The target is phosphopantetheine adenylyltransferase from Natranaerobius thermophilus, an enzyme of coenzyme A biosynthesis. The site combines the face of a helix, a largely hydrophobic patch beside it, and loops carrying charged side chains. The binder is a nanobody.

Target sequence: MKTVIYPGSFDPPTNGHLDIIQRAARVFDKVIVAVLNNPEKNPMFTVAERRKMLEMITKEYANVEIDDFNGLLVDYVREKQVSIVIKGLRAISDFENEMQMALTNRKLAPDIETIFMMTNHKCSFLSSSVVKEVVAFDGCIEGLVPEQIQDYIIEKRNSQRK

Starting nanobody: QVQLVESGGGLVQAGGSLRLSCAASGITFSSYNMGWYRQAPGKERELVAGISSSGSTIYYADSVKGRFTISRDNAKNTVYLQMNSLKPEDTAVYYCAALRFGPDWSFYWGQGTQVTVSS

Residues are numbered sequentially along each chain, with no antibody scheme applied. However believable they look, all structures and binding effects here are computed, not measured.

At the start, the nanobody's Asn33, Tyr37 and Leu99 meet the target helix running through Met101, Thr104, Asn105 and Leu108. Its CDR3 loop sets Phe101 and Trp105 against the neighbouring patch. Each variant modifies the incumbent, the best design so far.

Asp104Glu leaves the nanobody about as likely to bind, by the model. The CDR3 aspartate forms a salt bridge with target Lys41, whereas the longer glutamate finds no lasting partner. A new contact between binder Trp105 and target Glu98 may offset the loss. The swap is not kept.

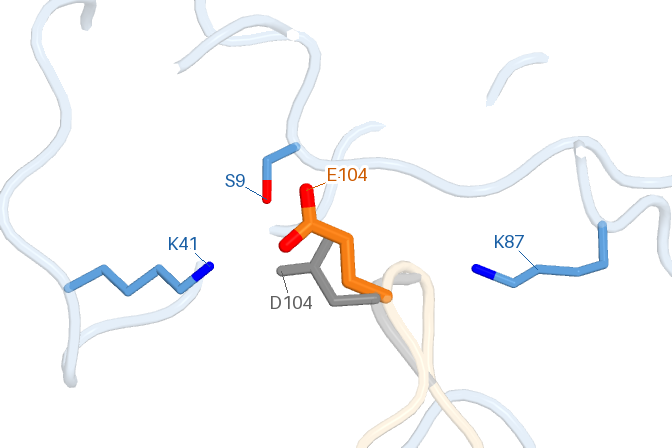
Asp104Glu near target Ser9, Lys41 and Lys87, with the old side chain gray, the new one orange and target residues blue. Each close-up shows one of several predicted models, with close polar atoms joined by dashes; the text counts only contacts that most of the models share.

Asn33Tyr makes binding far less likely in the model. The CDR1 asparagine hydrogen-bonds to target Asn105 and rests against Leu108. With tyrosine, the nanobody cannot be placed reliably, perhaps because the ring is too large to sit against the helix.

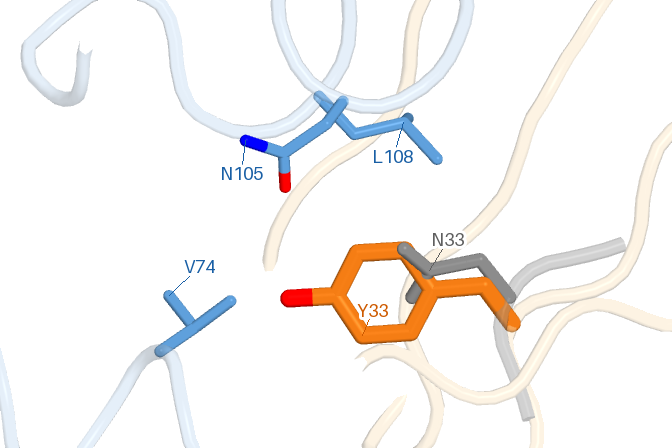
Asn33Tyr beside target Val74, Asn105 and Leu108.

With Asn33Gln and Leu99Arg together, the model finds the design far less likely to bind. No dependable complex emerges. Glutamine may overreach the hydrogen bond to target Asn105, while arginine brings a charge where leucine lay against target Met101 and Thr104. Either could be responsible.

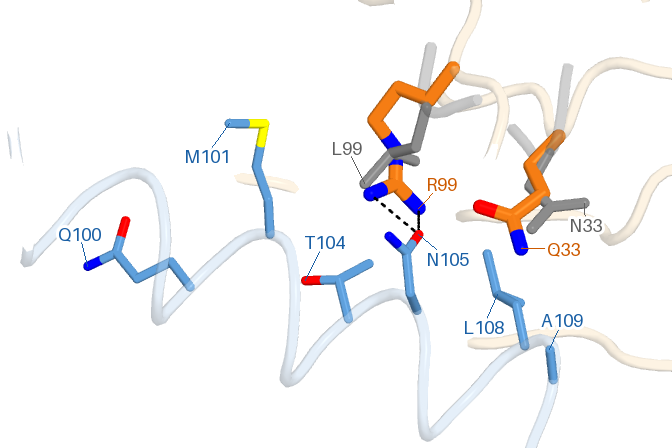
Asn33Gln and Leu99Arg with target Met101, Thr104, Asn105 and Leu108.

Asp104Leu plus Ser106Met lowers the predicted likelihood of binding. Leucine touches target Leu36, Asn38 and Lys41 but cannot form the salt bridge, and binder position 106 only grazes target Met101 either way. Nonpolar contact may be a poor trade beside this polar loop, though the swaps are not tested separately.

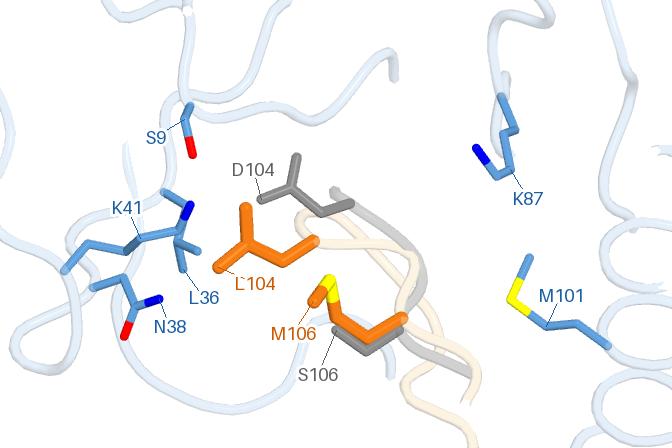
Asp104Leu and Ser106Met with target Leu36, Asn38, Lys41 and Met101.

The variant pairing Asn33Phe with Asp104Thr is much less likely to bind, by the model. Its placement is uncertain, but phenylalanine cannot reproduce the hydrogen bond to target Asn105, nor threonine the salt bridge to target Lys41. The earlier tyrosine result suggests that a ring at position 33 could be trouble enough.

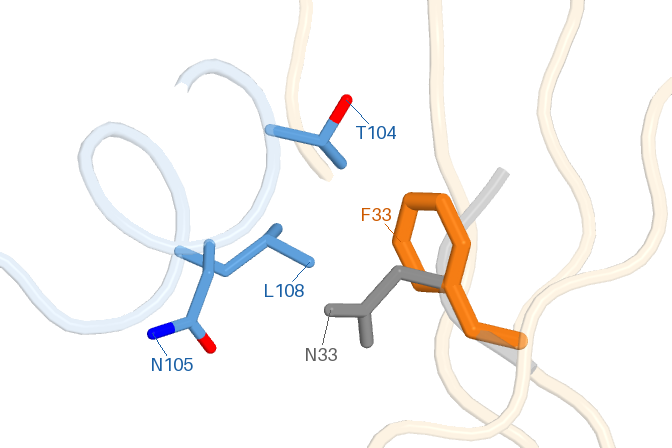
Asn33Phe beside target Thr104, Asn105 and Leu108.

Combining Ile51Leu and Trp105Phe sharply reduces the modelled chance of binding. In the incumbent, Ile51 only brushes target Leu108, while Trp105 spreads across target Lys87, Met101, Ala102 and Thr114. The smaller ring is the natural suspect, but with paired swaps and no trustworthy structure, that remains an inference.

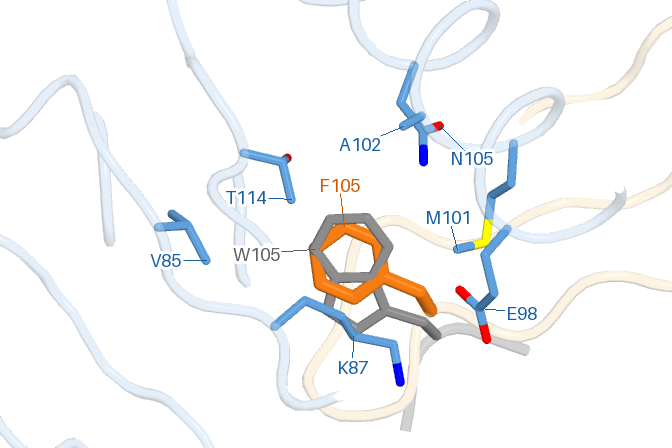
Trp105Phe among target Lys87, Met101, Ala102 and Thr114.

After Phe101Leu, the predicted likelihood of binding is essentially unchanged. Leucine retains the ring's contacts with target Val74, Asn105 and Ile112 but gives up Leu73 and Val85, and binder Trp105 picks up the latter. A smaller hydrophobic side chain seems adequate, though the incumbent keeps phenylalanine.

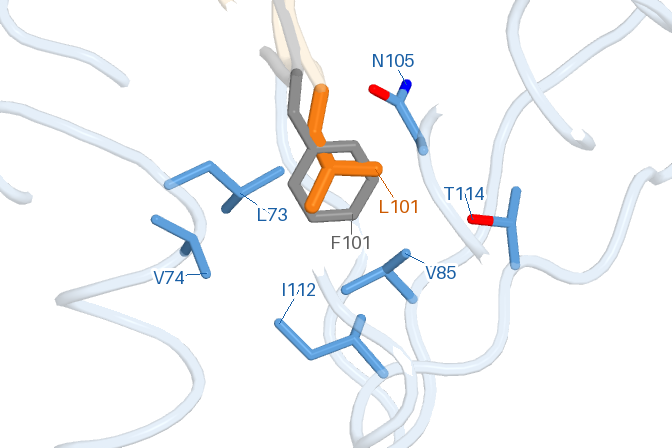
Phe101Leu among target Leu73, Val74, Val85, Asn105 and Ile112.

Gly50Ser is less likely to bind, according to the model. The CDR2 glycine lies just within reach of target Leu108, and the serine variant has no convincing placement. Even a small side chain may crowd this spot, although the contacts do not show why.

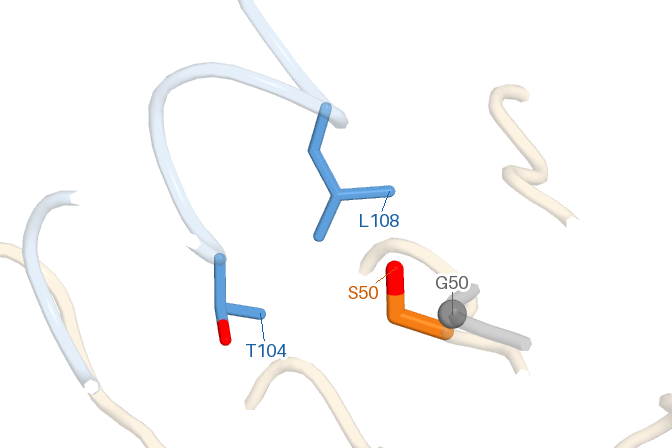
Gly50Ser near target Thr104 and Leu108.

Ile51Trp with Phe101Trp makes the nanobody less likely to bind in the model. Position 51 still only skims target Leu108, and Trp101 touches the same residues as phenylalanine did. Elsewhere, binder Thr57 gains a hydrogen bond to the backbone of target Leu108 and binder Trp105 meets target Glu98, but binder Asn33 loses its bond to target Asn105. The added bulk may shift the nanobody at that bond's expense.

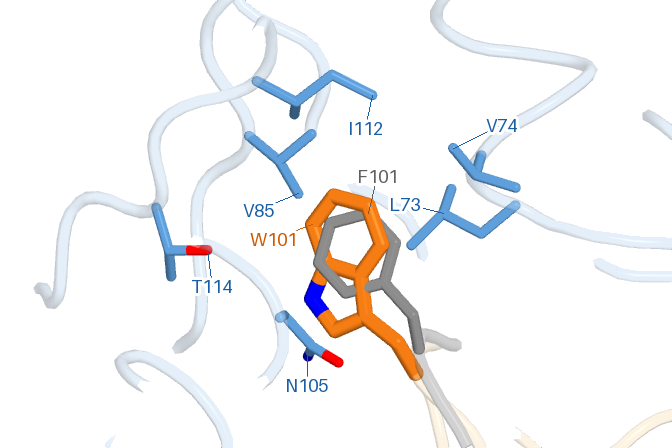
Phe101Trp among target Leu73, Val74, Val85, Asn105 and Ile112.

Pro103Gly makes the design far more likely to bind, by the model. Proline sat against target Pro7, Gly8 and Leu36, whereas glycine hardly touches the target. Binder Thr28 gains contact with target Glu40, and binder Trp105 loses target Thr114. These changes do not explain so large a gain; possibly glycine relieves crowding or frees CDR3 from proline's backbone constraint. This variant becomes the incumbent.

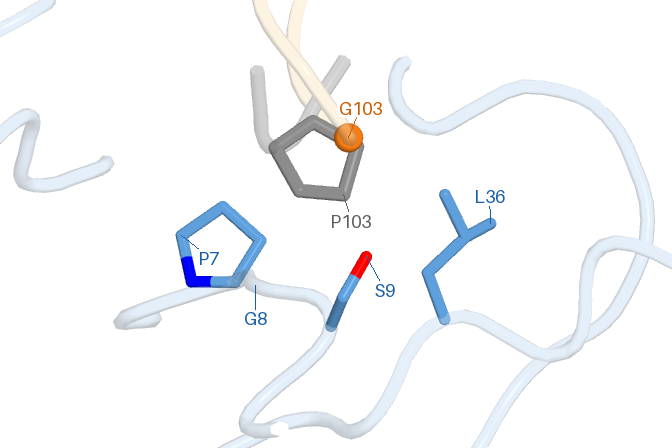
Pro103Gly beside target Pro7, Gly8, Ser9 and Leu36.

With Trp105Glu, predicted binding becomes far less likely. Tryptophan lay against target Lys87 and Met101. Glutamate keeps the latter contact and forms a salt bridge with the former, but also approaches the like charge of target Glu98. Repulsion and lost aromatic surface probably outweigh both the bridge and new hydrogen bonds elsewhere.

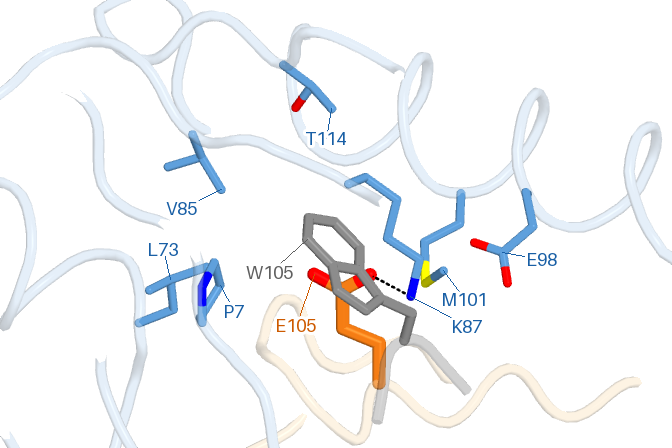
Trp105Glu among target Val85, Lys87, Glu98 and Met101.

Ser31Met and Phe107Tyr together raise the modelled likelihood of binding. Serine scarcely reached target Leu72, while methionine lies against Pro39, Gly71 and Leu72. Tyrosine keeps target Asn97 and Met101 but drops Gln100. Hydrogen bonds appear from binder Tyr32 to target Glu40 and from binder Arg45 to target Asn97, while binder Trp105 leaves target Met101. Methionine's nonpolar reach is an appealing explanation, but neither swap is isolated. Both pass into the incumbent.

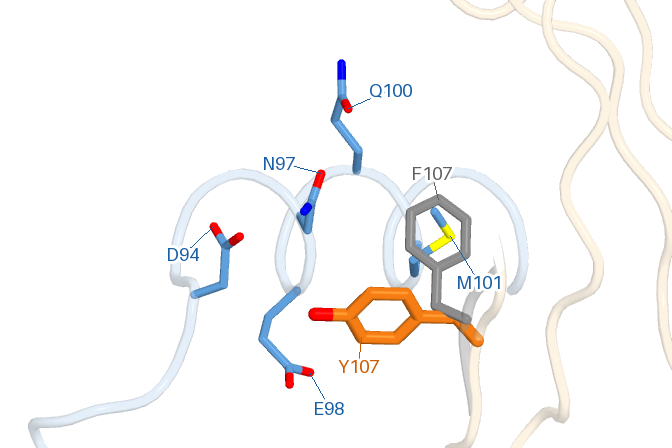
Phe107Tyr near target Asn97, Gln100 and Met101.

The model rates Met31Ser plus Gly103Tyr far less likely to bind. Restoring serine gives up methionine's close fit on the target loops, while tyrosine presses against target Pro7 and Gly8, as proline did. Binder Leu47 and Trp105 also lose target Lys107 and Val85, respectively. This fits a preference for little bulk at position 103, though both swaps may contribute.

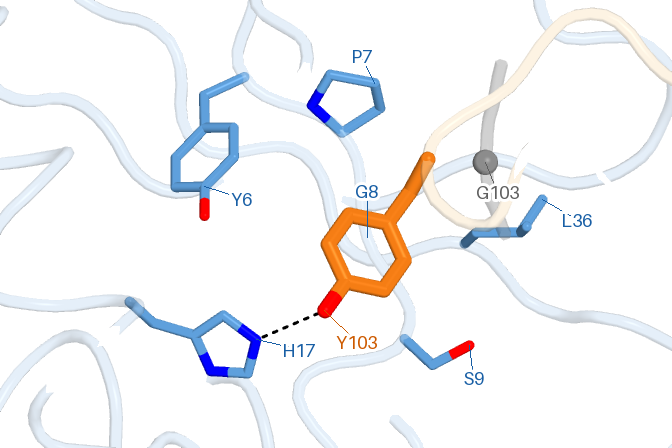
Gly103Tyr beside target Pro7, Gly8 and Leu36.

Leu99Thr leaves the design less likely to bind, by the model. Leucine covers target Met101, Thr104 and Asn105. Threonine keeps the first, loses the second and hydrogen-bonds to the third. Broad nonpolar coverage of the helix appears to be worth more than the added bond.

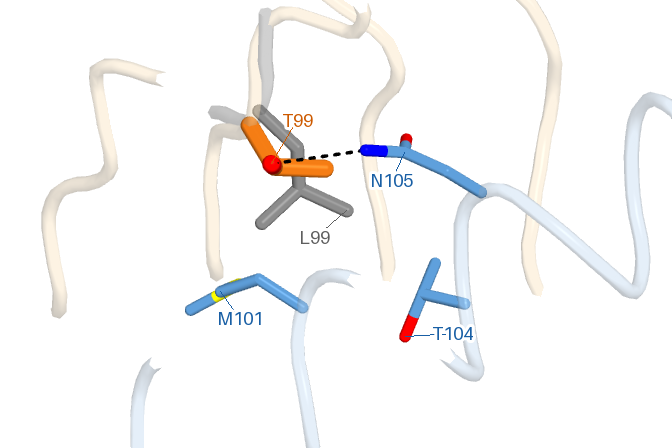
Leu99Thr against target Met101, Thr104 and Asn105.

For Arg100Thr with Asp104Ser, the predicted chance of binding falls steeply. In the incumbent, these residues form salt bridges with target Glu40 and Lys41, respectively, and both hydrogen-bond to target Asn38. Serine keeps its bond and threonine makes a backbone hydrogen bond with target Asn105, but both bridges vanish, as do binder Arg45's bonds to the helix. Lost charge pairing is a plausible cause.

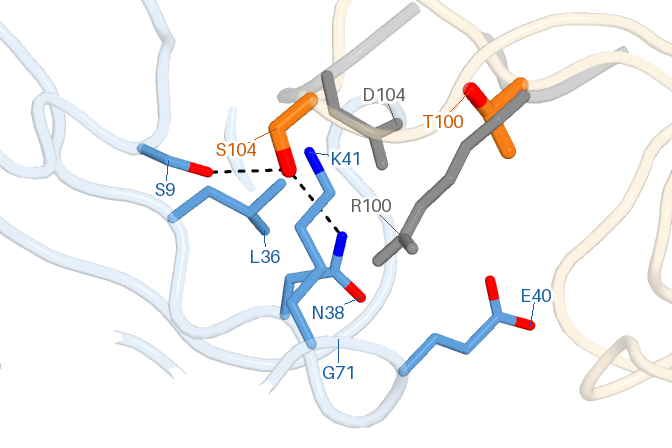
Arg100Thr and Asp104Ser with target Asn38, Glu40 and Lys41.

Asn33Thr alongside Tyr107His makes binding far less likely in the model. The complex is too uncertain to read. Threonine may fall short of target Asn105, and histidine offers a smaller, more polar ring to target Asn97 and Met101, but their effects cannot be separated.

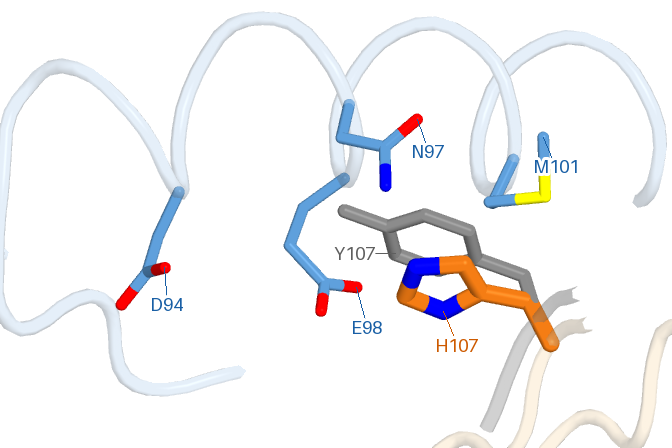
Tyr107His near target Asp94, Asn97, Glu98 and Met101.

The best design overall carries Ser31Met, Pro103Gly and Phe107Tyr, and by the model it is far more likely to bind than the starting nanobody.

Final sequence: QVQLVESGGGLVQAGGSLRLSCAASGITFSMYNMGWYRQAPGKERELVAGISSSGSTIYYADSVKGRFTISRDNAKNTVYLQMNSLKPEDTAVYYCAALRFGGDWSYYWGQGTQVTVSS

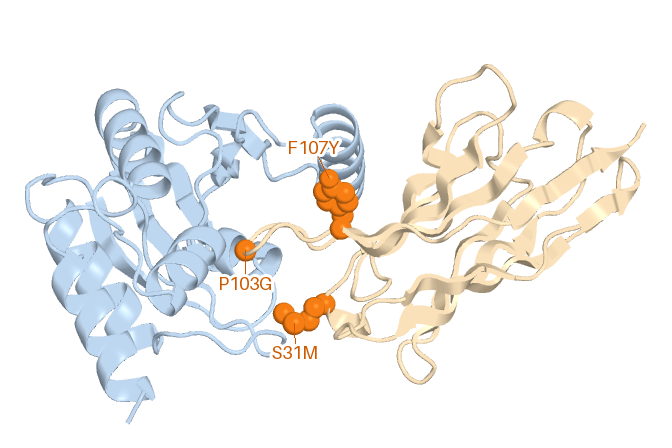
The final complex, with the target pale blue, the nanobody pale orange and side chains that differ from the start as orange spheres.

Along the target helix, the predictions favor a binder with Asn33 bonded to target Asn105, a nonpolar Leu99 and an aromatic ring at position 107. Every variant replacing Asn33 fares far worse, although only tyrosine is tried alone. At the neighbouring patch, they favor tryptophan at binder position 105 and either phenylalanine or leucine at 101.

By the target loops, the preferred binder has Arg100 and Asp104 opposite target Glu40 and Lys41, with glutamate tolerated at 104. It also has Met31 on target Pro39 and Leu72, a gain seen only together with binder Tyr107. Glycine at 103 is the clearest single improvement. The predictions argue against bulk at binder positions 33 and 103, even a serine at 50, a negative charge near target Glu98, and trading broad hydrophobic contact for one new polar bond.